# A nanobody meets a clostridial thioredoxin

How does a binder hold a surface that mixes exposed backbone and greasy side chains with long, positively charged lysines and arginine? That is the problem posed by this site on thioredoxin from Clostridia. All structures and binding effects here are computed, not measured.

Target: MSKVVELTKENFEAEVLKAEGLVMVDFWSQKCEPCKALMPSVHELVEKNEGKAKFCSLDTTNNKRLAINQKVLGLPTIAFYKNGEKIAELVKDFAIEDVQAKLNELA

Starting nanobody: QVQLVESGGGLVQSGDSLRLSCTASGRGVLFGDAGWYRQAPGKRRELVADINEDGSTDYADSVKGRFTISRDNTKDTVYLQMNSLKPEDTAVYYCNALDESDMWFYWGKGTQVTVSS

In silico complex, binder last:
Amino acid sequence: MSKVVELTKENFEAEVLKAEGLVMVDFWSQKCEPCKALMPSVHELVEKNEGKAKFCSLDTTNNKRLAINQKVLGLPTIAFYKNGEKIAELVKDFAIEDVQAKLNELA
Amino acid sequence: QVQLVESGGGLVQSGDSLRLSCTASGRGVLFGDAGWYRQAPGKRRELVADINEDGSTDYADSVKGRFTISRDNTKDTVYLQMNSLKPEDTAVYYCNALDESDMWFYWGKGTQVTVSS
């Protein structure tokens, strides 16, 4: 049921910057152990919150340029976009509960 | 704590070459990905060259064929060889690297490159 859009440099503009409504982007990489540890919780959050936002995932392993262009400071990062602008983000030392609270605030 | 230190900048003439170095210091740092960015007065910081963990590279169109990024992980150093420099290349050049031990992106303080006509 839940749908997470896999982002690439080819679709980032259409899926995130030109999207209608709230977009949540999960920035992660293959070597980021904290990112991978968080993934099950992010999947569960997405399933429980269908319709509150568009959920996207960006594997930065060989897409570091895209993360840098979005001013990502470190991994993991969960960023929230609306109207083509990043309006909030959580960087590194956050729990899934913080993601849920931010989603509730912005939805 | 990691520090990135750029060196090799300076004032040169159009057509000259420069080689920039970026060296990590502090605790031992494992670079996964690294890159060079530049910022000219009144402009946004832009990618110049990027080298991925697997050795693949990417370049801004404006520098392709003229600039080469490389690294030597035994020295924790990333290089930018800049050939056929143009006045348009004038900027502060920053290196950036991901420290895989803590997953922060680190930035150097920058080195000035000025290319006169």

Numbering runs sequentially along each chain, not by an antibody scheme. Each design changes the baseline, the best binder so far.

## Design 1

Binder Asp102 makes a backbone hydrogen bond to target Lys92, and Trp104 lies against target Leu73, Gly74, Val91 and Lys92. What does D102Y/W104E do?

Prediction: A large loss, with no reliable placement on the target. Trading a broad ring for a charge probably suits this nonpolar patch poorly, though either change could be responsible.

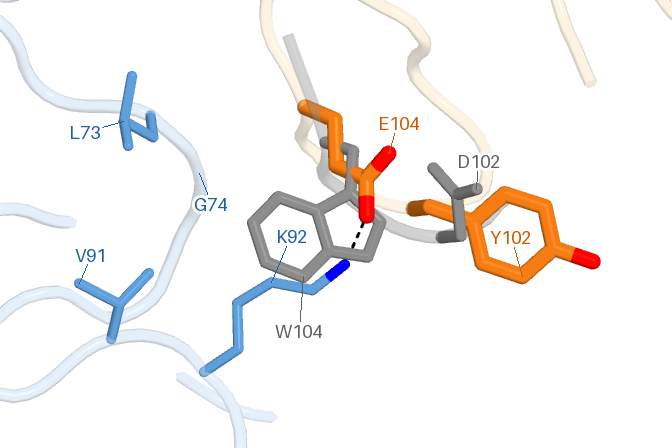
W104E/D102Y near target Leu73, Gly74, Val91 and Lys92, with old side chains gray, new ones orange and target residues blue. Only one of the repeated predictions is pictured each time, with dashes for its possible hydrogen bonds; the discussion ignores those that don't recur across predictions.

## Design 2

Binder Phe105 contacts target Lys64, Ile68, Val72, Leu73 and Gly74, and hydrogen-bonds to Leu73 backbone to backbone. How does F105V fare?

Prediction: It comes out far behind, without a dependable pose. Valine is also hydrophobic, so the ring's size and shape probably matter.

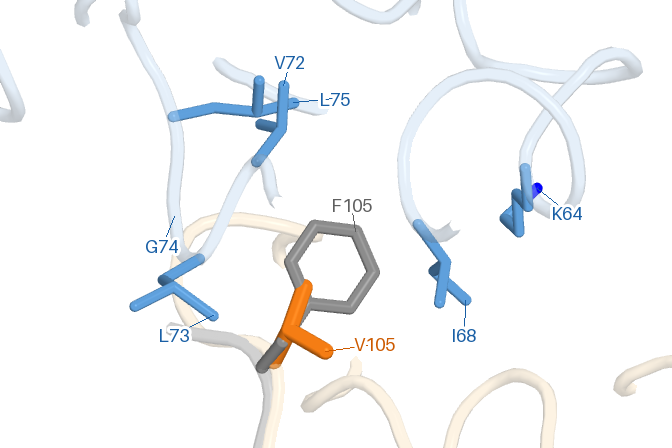
F105V beside target Lys64, Ile68, Val72 and Leu73.

## Design 3

Binder Glu53 forms a salt bridge with target Lys31. What happens with E53V?

Prediction: Essentially no change, so the baseline stays. Valine only brushes the lysine, suggesting that this bridge contributes little.

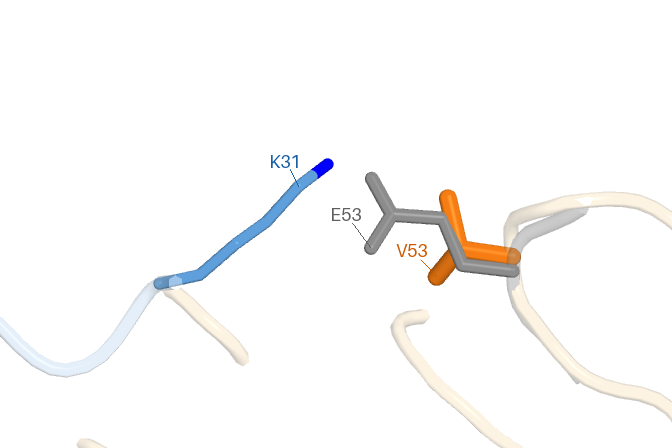
E53V beside target Lys31.

## Design 4

Binder Gly35 grazes target Lys64, and Asp54 grazes target Asn62. What about G35E/D54M?

Prediction: The pair is disfavored. Glu35 only skims target Lys64 and Ile68, Met54 finds no lasting partner, and binder Met103 loses target Lys31. The added bulk apparently buys nothing.

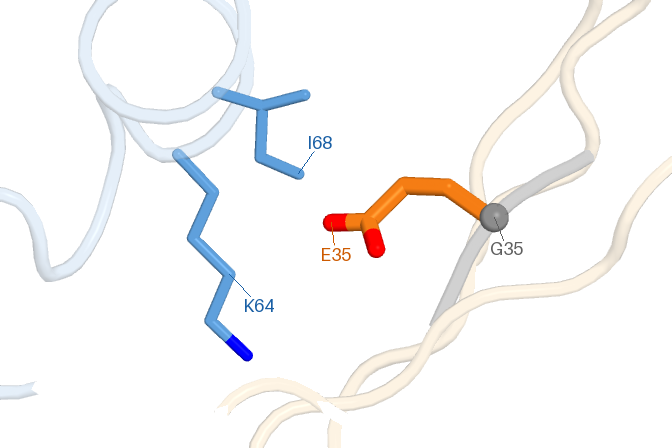
G35E near target Lys64 and Ile68.

## Design 5

D54A/N96Y/F105R replaces the binder's Phe105 ring and its light contacts from Asp54 to target Asn62 and from Asn96 to target Lys64 and Ile68. Where does it land?

Prediction: Far behind, with its position uncertain. Arginine in the ring's largely nonpolar seat is a plausible cause, though not an isolated one.

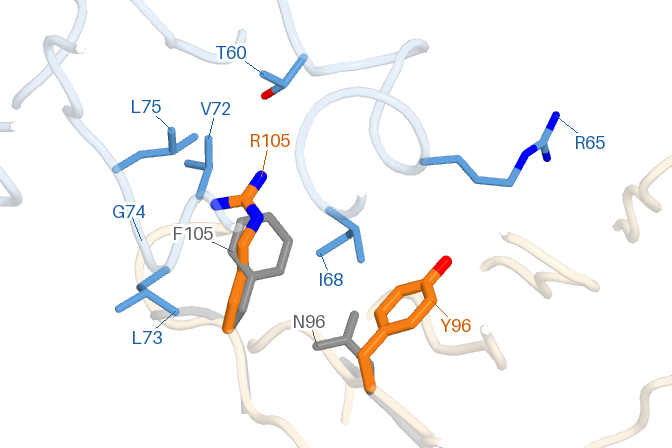
F105R/N96Y near target Arg65, Ile68, Val72 and Leu73.

## Design 6

Binder Glu53 and Asp58 pair with target Lys31 and Arg65, respectively. Met103 touches target Lys31, Cys32 and Leu75, sharing a backbone hydrogen bond with Leu75. What follows from E53K/D58E/M103L?

Prediction: The calculation strongly disfavors it and finds no convincing pose. Lys53 may repel target Lys31, but the other changes are suspects too.

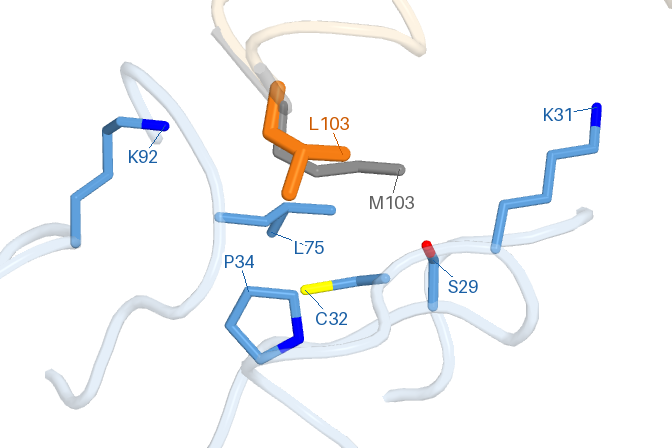
M103L near target Lys31, Cys32 and Leu75.

## Design 7

D54N/M103L alters the same binder methionine, along with the aspartate that grazes target Asn62. How does this pairing do?

Prediction: A large loss, with no trustworthy pose. Branched leucine may fit less well than flexible methionine, although M103L is never tested alone.

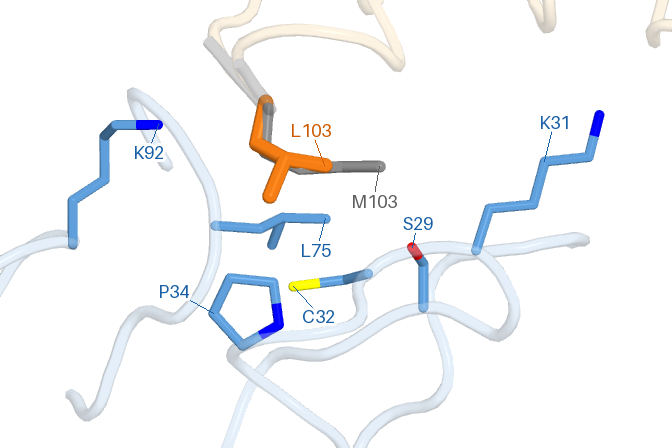
M103L beside target Ser29, Lys31, Cys32 and Leu75.

## Design 8

Binder Val29 has no steady target contact, Asp33 rests against target Lys64, and Asn52 against target Asn62. What does V29T/D33P/N52Q bring?

Prediction: A gain, and this becomes the baseline. Pro33 and Gln52 keep those partners, Thr29 stays clear, and binder Phe105 adds target Leu75. Proline may steady the first binding loop, CDR1, but the changes arrive together.

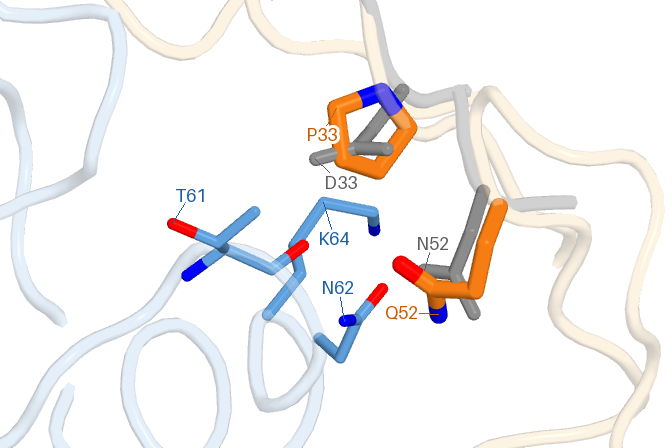
D33P/N52Q near target Thr61, Asn62 and Lys64.

## Design 9

Binder Asn96 now hydrogen-bonds to target Lys64 and touches Ile68, while Glu100 forms a salt bridge with target Lys31. How about N96D/E100R?

Prediction: It falls far behind and cannot be placed reliably. Arg100 may repel the lysine, and a charge at binder position 96 may be awkward beside target Ile68.

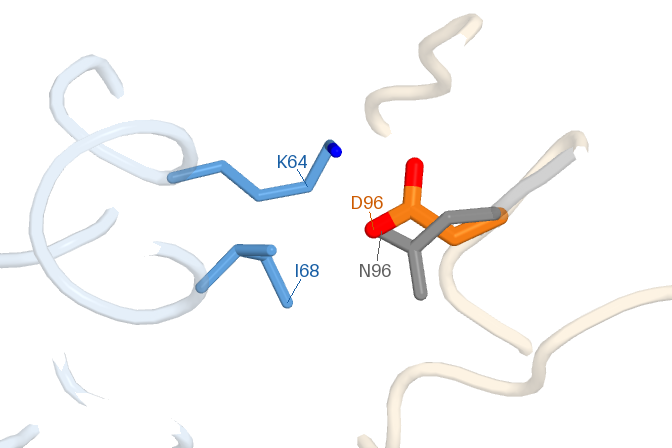
N96D laid onto the earlier design's pose, near target Lys64 and Ile68.

## Design 10

Binder Gly35 sits at the edge of target Lys64, and Asp102 keeps its backbone hydrogen bond to target Lys92. What comes of G35H/D102N?

Prediction: The pair is heavily disfavored, leaving the pose unresolved. Histidine may crowd the glycine's space, or the aspartate's charge may matter.

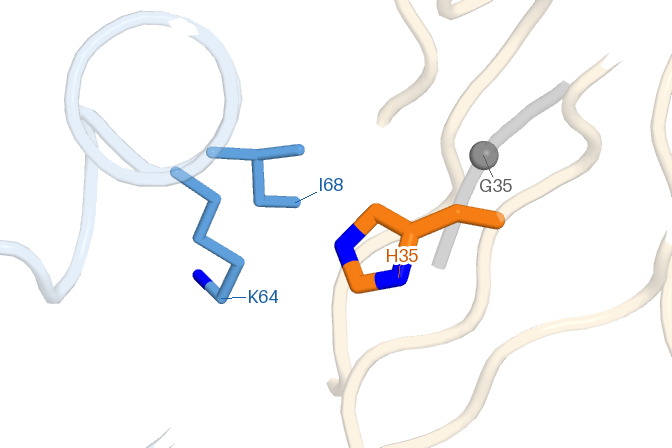
G35H near target Lys64 and Ile68.

## Design 11

P33A/G35I/F105A changes the binder's proline and glycine near target Lys64, plus the ring spanning target Ile68 and the Val72–Leu75 loop. What is the effect?

Prediction: A large loss, and the binder shifts. Ala33 still meets target Lys64 and Ile35 reaches Arg65 and Ile68, but Ala105 retains only Leu73. Binder Asn96, Glu100 and Asp102 lose their earlier polar bonds. New salt bridges to target Lys64 and Arg65 apparently cannot compensate.

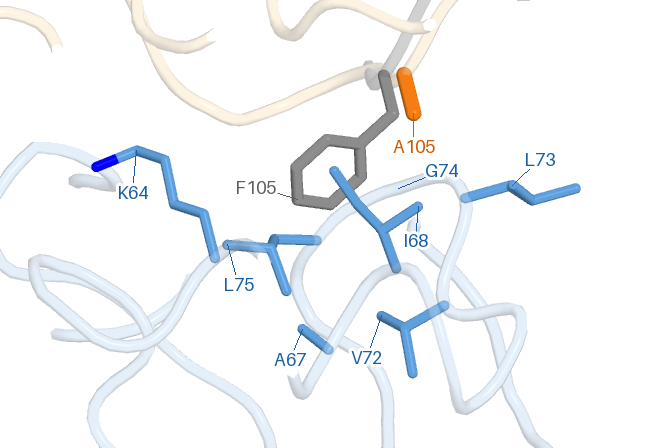
F105A near target Ile68, Val72, Leu73 and Leu75.

## Design 12

N96D/D102Q alters the binder residues that hydrogen-bond to target Lys64 and Lys92. How does it compare?

Prediction: It comes out far behind, with no credible placement. An acid near a lysine is evidently no guarantee, though the two changes cannot be separated.

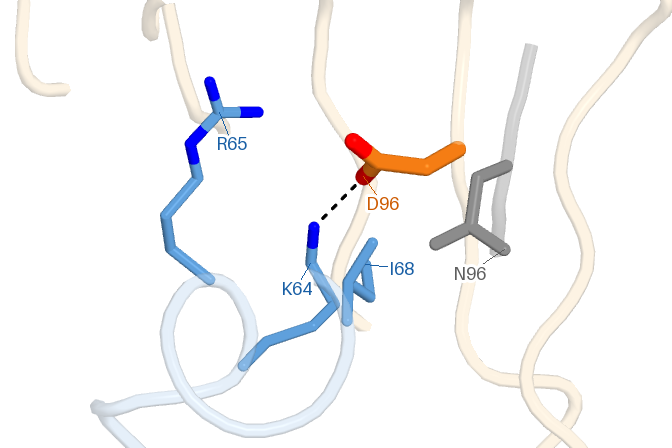
N96D near target Lys64, Arg65 and Ile68.

## Design 13

Binder Pro33 leans on target Lys64. What happens when P33D restores the original aspartate?

Prediction: A loss. Asp33 forms a salt bridge with that lysine, but binder Asn96 loses its hydrogen bond to it, and Phe105 loses target Leu75. Proline probably arranges the neighboring contacts better.

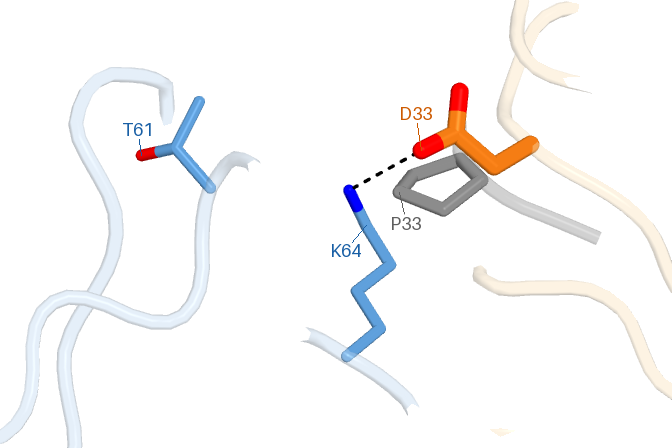
P33D near target Thr61 and Lys64.

## Design 14

What if P33W swaps that same binder proline, beside target Lys64, for a large aromatic ring?

Prediction: The calculation disfavors it. Trp33 touches the lysine, but binder Asn96 loses target Lys64 and Ile68, and Phe105 loses target Gly74. As with aspartate, the cost seems to lie in disturbed neighbors.

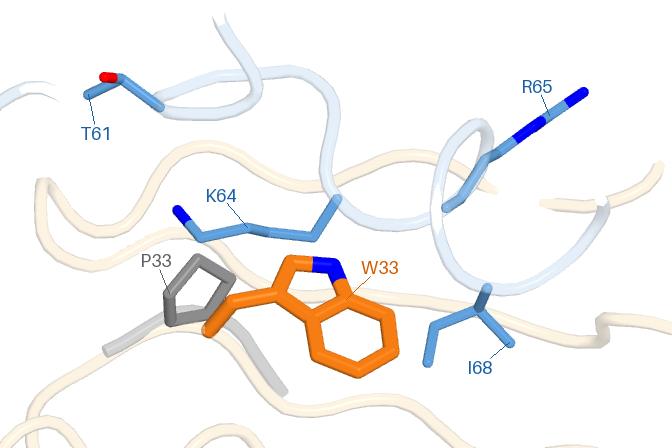
P33W near target Thr61, Lys64, Arg65 and Ile68.

## Design 15

Binder Gly35 and Asn96 adjoin target Lys64, and Asp102 bonds to target Lys92. What does G35R/N96W/D102G do?

Prediction: A large loss, without a secure pose. The bulky newcomers may crowd the target helix, while glycine may loosen the binder's CDR3 loop.

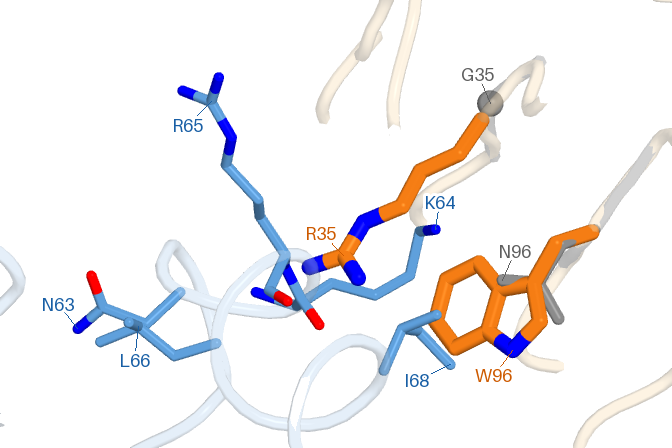
N96W/G35R laid onto the earlier design's pose, near target Lys64, Arg65 and Ile68.

## Design 16

Binder Ala34 lightly contacts target Lys64, and Asp58 forms salt bridges with target Lys9 and Arg65. How does A34V/D58N fare?

Prediction: It trails badly, and its placement is doubtful. Neutralizing the aspartate would remove those bridges, though valine's bulk could also contribute.

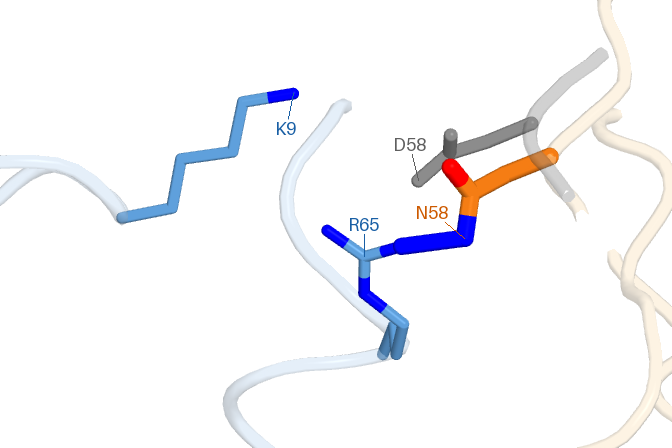
D58N near target Lys9 and Arg65.

## Design 17

Binder Leu30 and Phe31 make no steady target contact. What should we expect from L30N/F31L?

Prediction: It comes out ahead and becomes the baseline. Neither new residue engages the target, yet binder Gln52 gains a hydrogen bond to the backbone of target Lys64, and Glu53 reaches target Thr61 and Asn62. Reshaping CDR1 may reposition the adjacent CDR2.

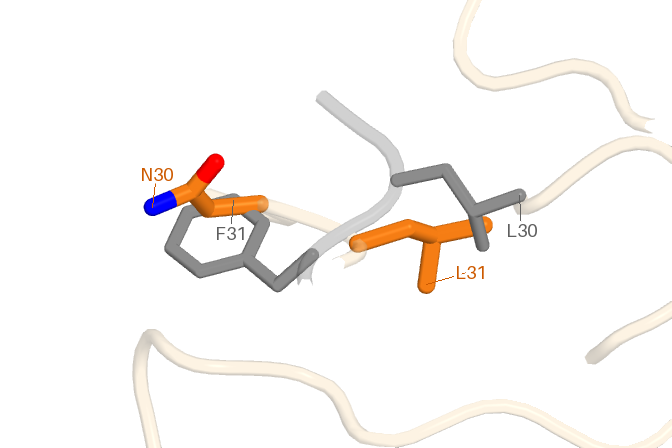
L30N/F31L, with the old binder laid onto the new pose and no target residue close enough to draw.

## Design 18

Binder Thr57, in CDR2, has no lasting target partner. What does T57I do?

Prediction: A gain, carried forward as the baseline. Ile57 also stays off the target, but binder Asp50 now meets target Lys64, Gln52 bonds to the backbone of target Asn62, and Tyr59 makes a backbone hydrogen bond to target Arg65. Binder Asn96 and Phe105 release target Ile68 and Gly74, respectively. The benefit seems indirect, perhaps through loop shape.

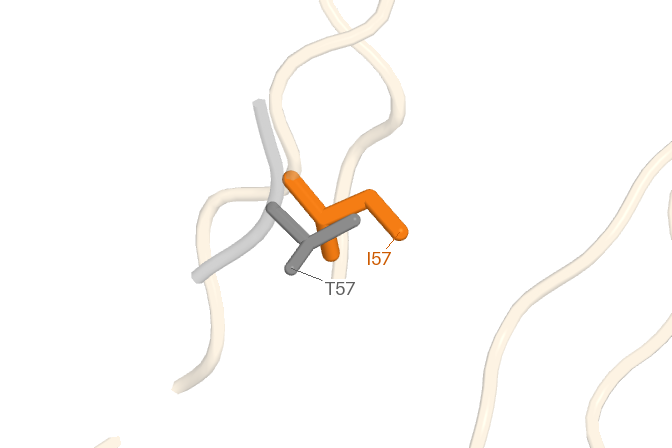
T57I, with no target residue close enough to draw.

## Design 19

Binder Gln52 and Asp54 hydrogen-bond to target Asn62, and Asn96 to target Lys64. Where does Q52T/D54V/N96Q land?

Prediction: Far behind. Gln96 keeps its bond and adds target Ile68, but Thr52 and Val54 disengage, and binder Asp50 and Glu53 also lose contacts. The likely cost is CDR2's polar network.

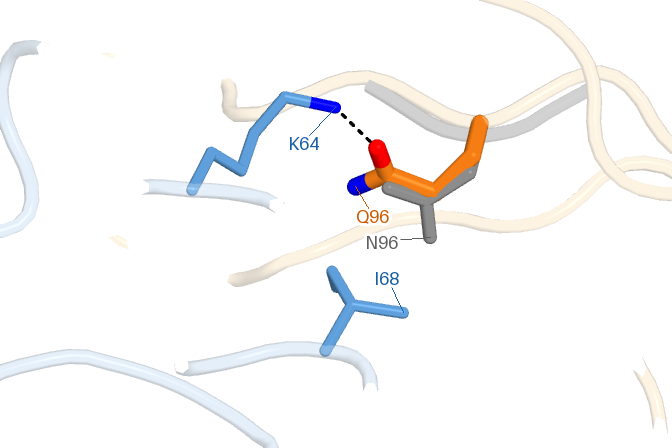
N96Q near target Lys64 and Ile68.

## What does this target want?

The best binder is design 18, carrying V29T/L30N/F31L/D33P/N52Q/T57I. It comes out far ahead of the start in the prediction, with a confidently modelled interface.

Final nanobody: QVQLVESGGGLVQSGDSLRLSCTASGRGTNLGPAGWYRQAPGKRRELVADIQEDGSIDYADSVKGRFTISRDNTKDTVYLQMNSLKPEDTAVYYCNALDESDMWFYWGKGTQVTVSS

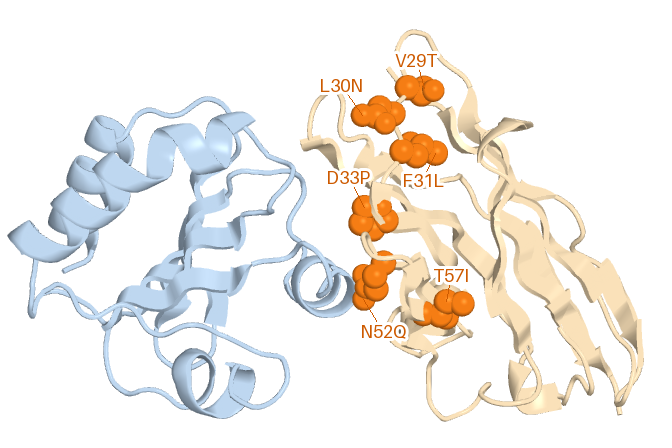
The final complex, with the target pale blue, the binder pale orange and side chains that differ from the start as orange spheres.

The predictions favor a hydrophobic CDR3 core: flexible Met103 by target Cys32 and Leu75, broad Trp104 by target Gly74 and Val91, and aromatic Phe105 between target Ile68 and Leu73. Backbone hydrogen bonds to target Leu73 and Leu75 secure this loop. Only Phe105 is tested alone.

Around that core, the favored binder has Pro33, Asp50 and neutral Asn96 at target Lys64, polar Gln52 and Asp54 at target Asn62, acidic Asp58 at target Arg65, and Asp102 at target Lys92. Changes off the interface, at binder positions 30 and 31 together and at 57, also bring predicted gains.

The calculation argues against shrinking or charging the binder's aromatic core and, from combined changes only, against enlarging Gly35 or pointing positive side chains at target Lys31. Nor does it reward salt bridges for their own sake: the one from binder Glu53 appears dispensable, and the one from Asp33 comes with a predicted loss.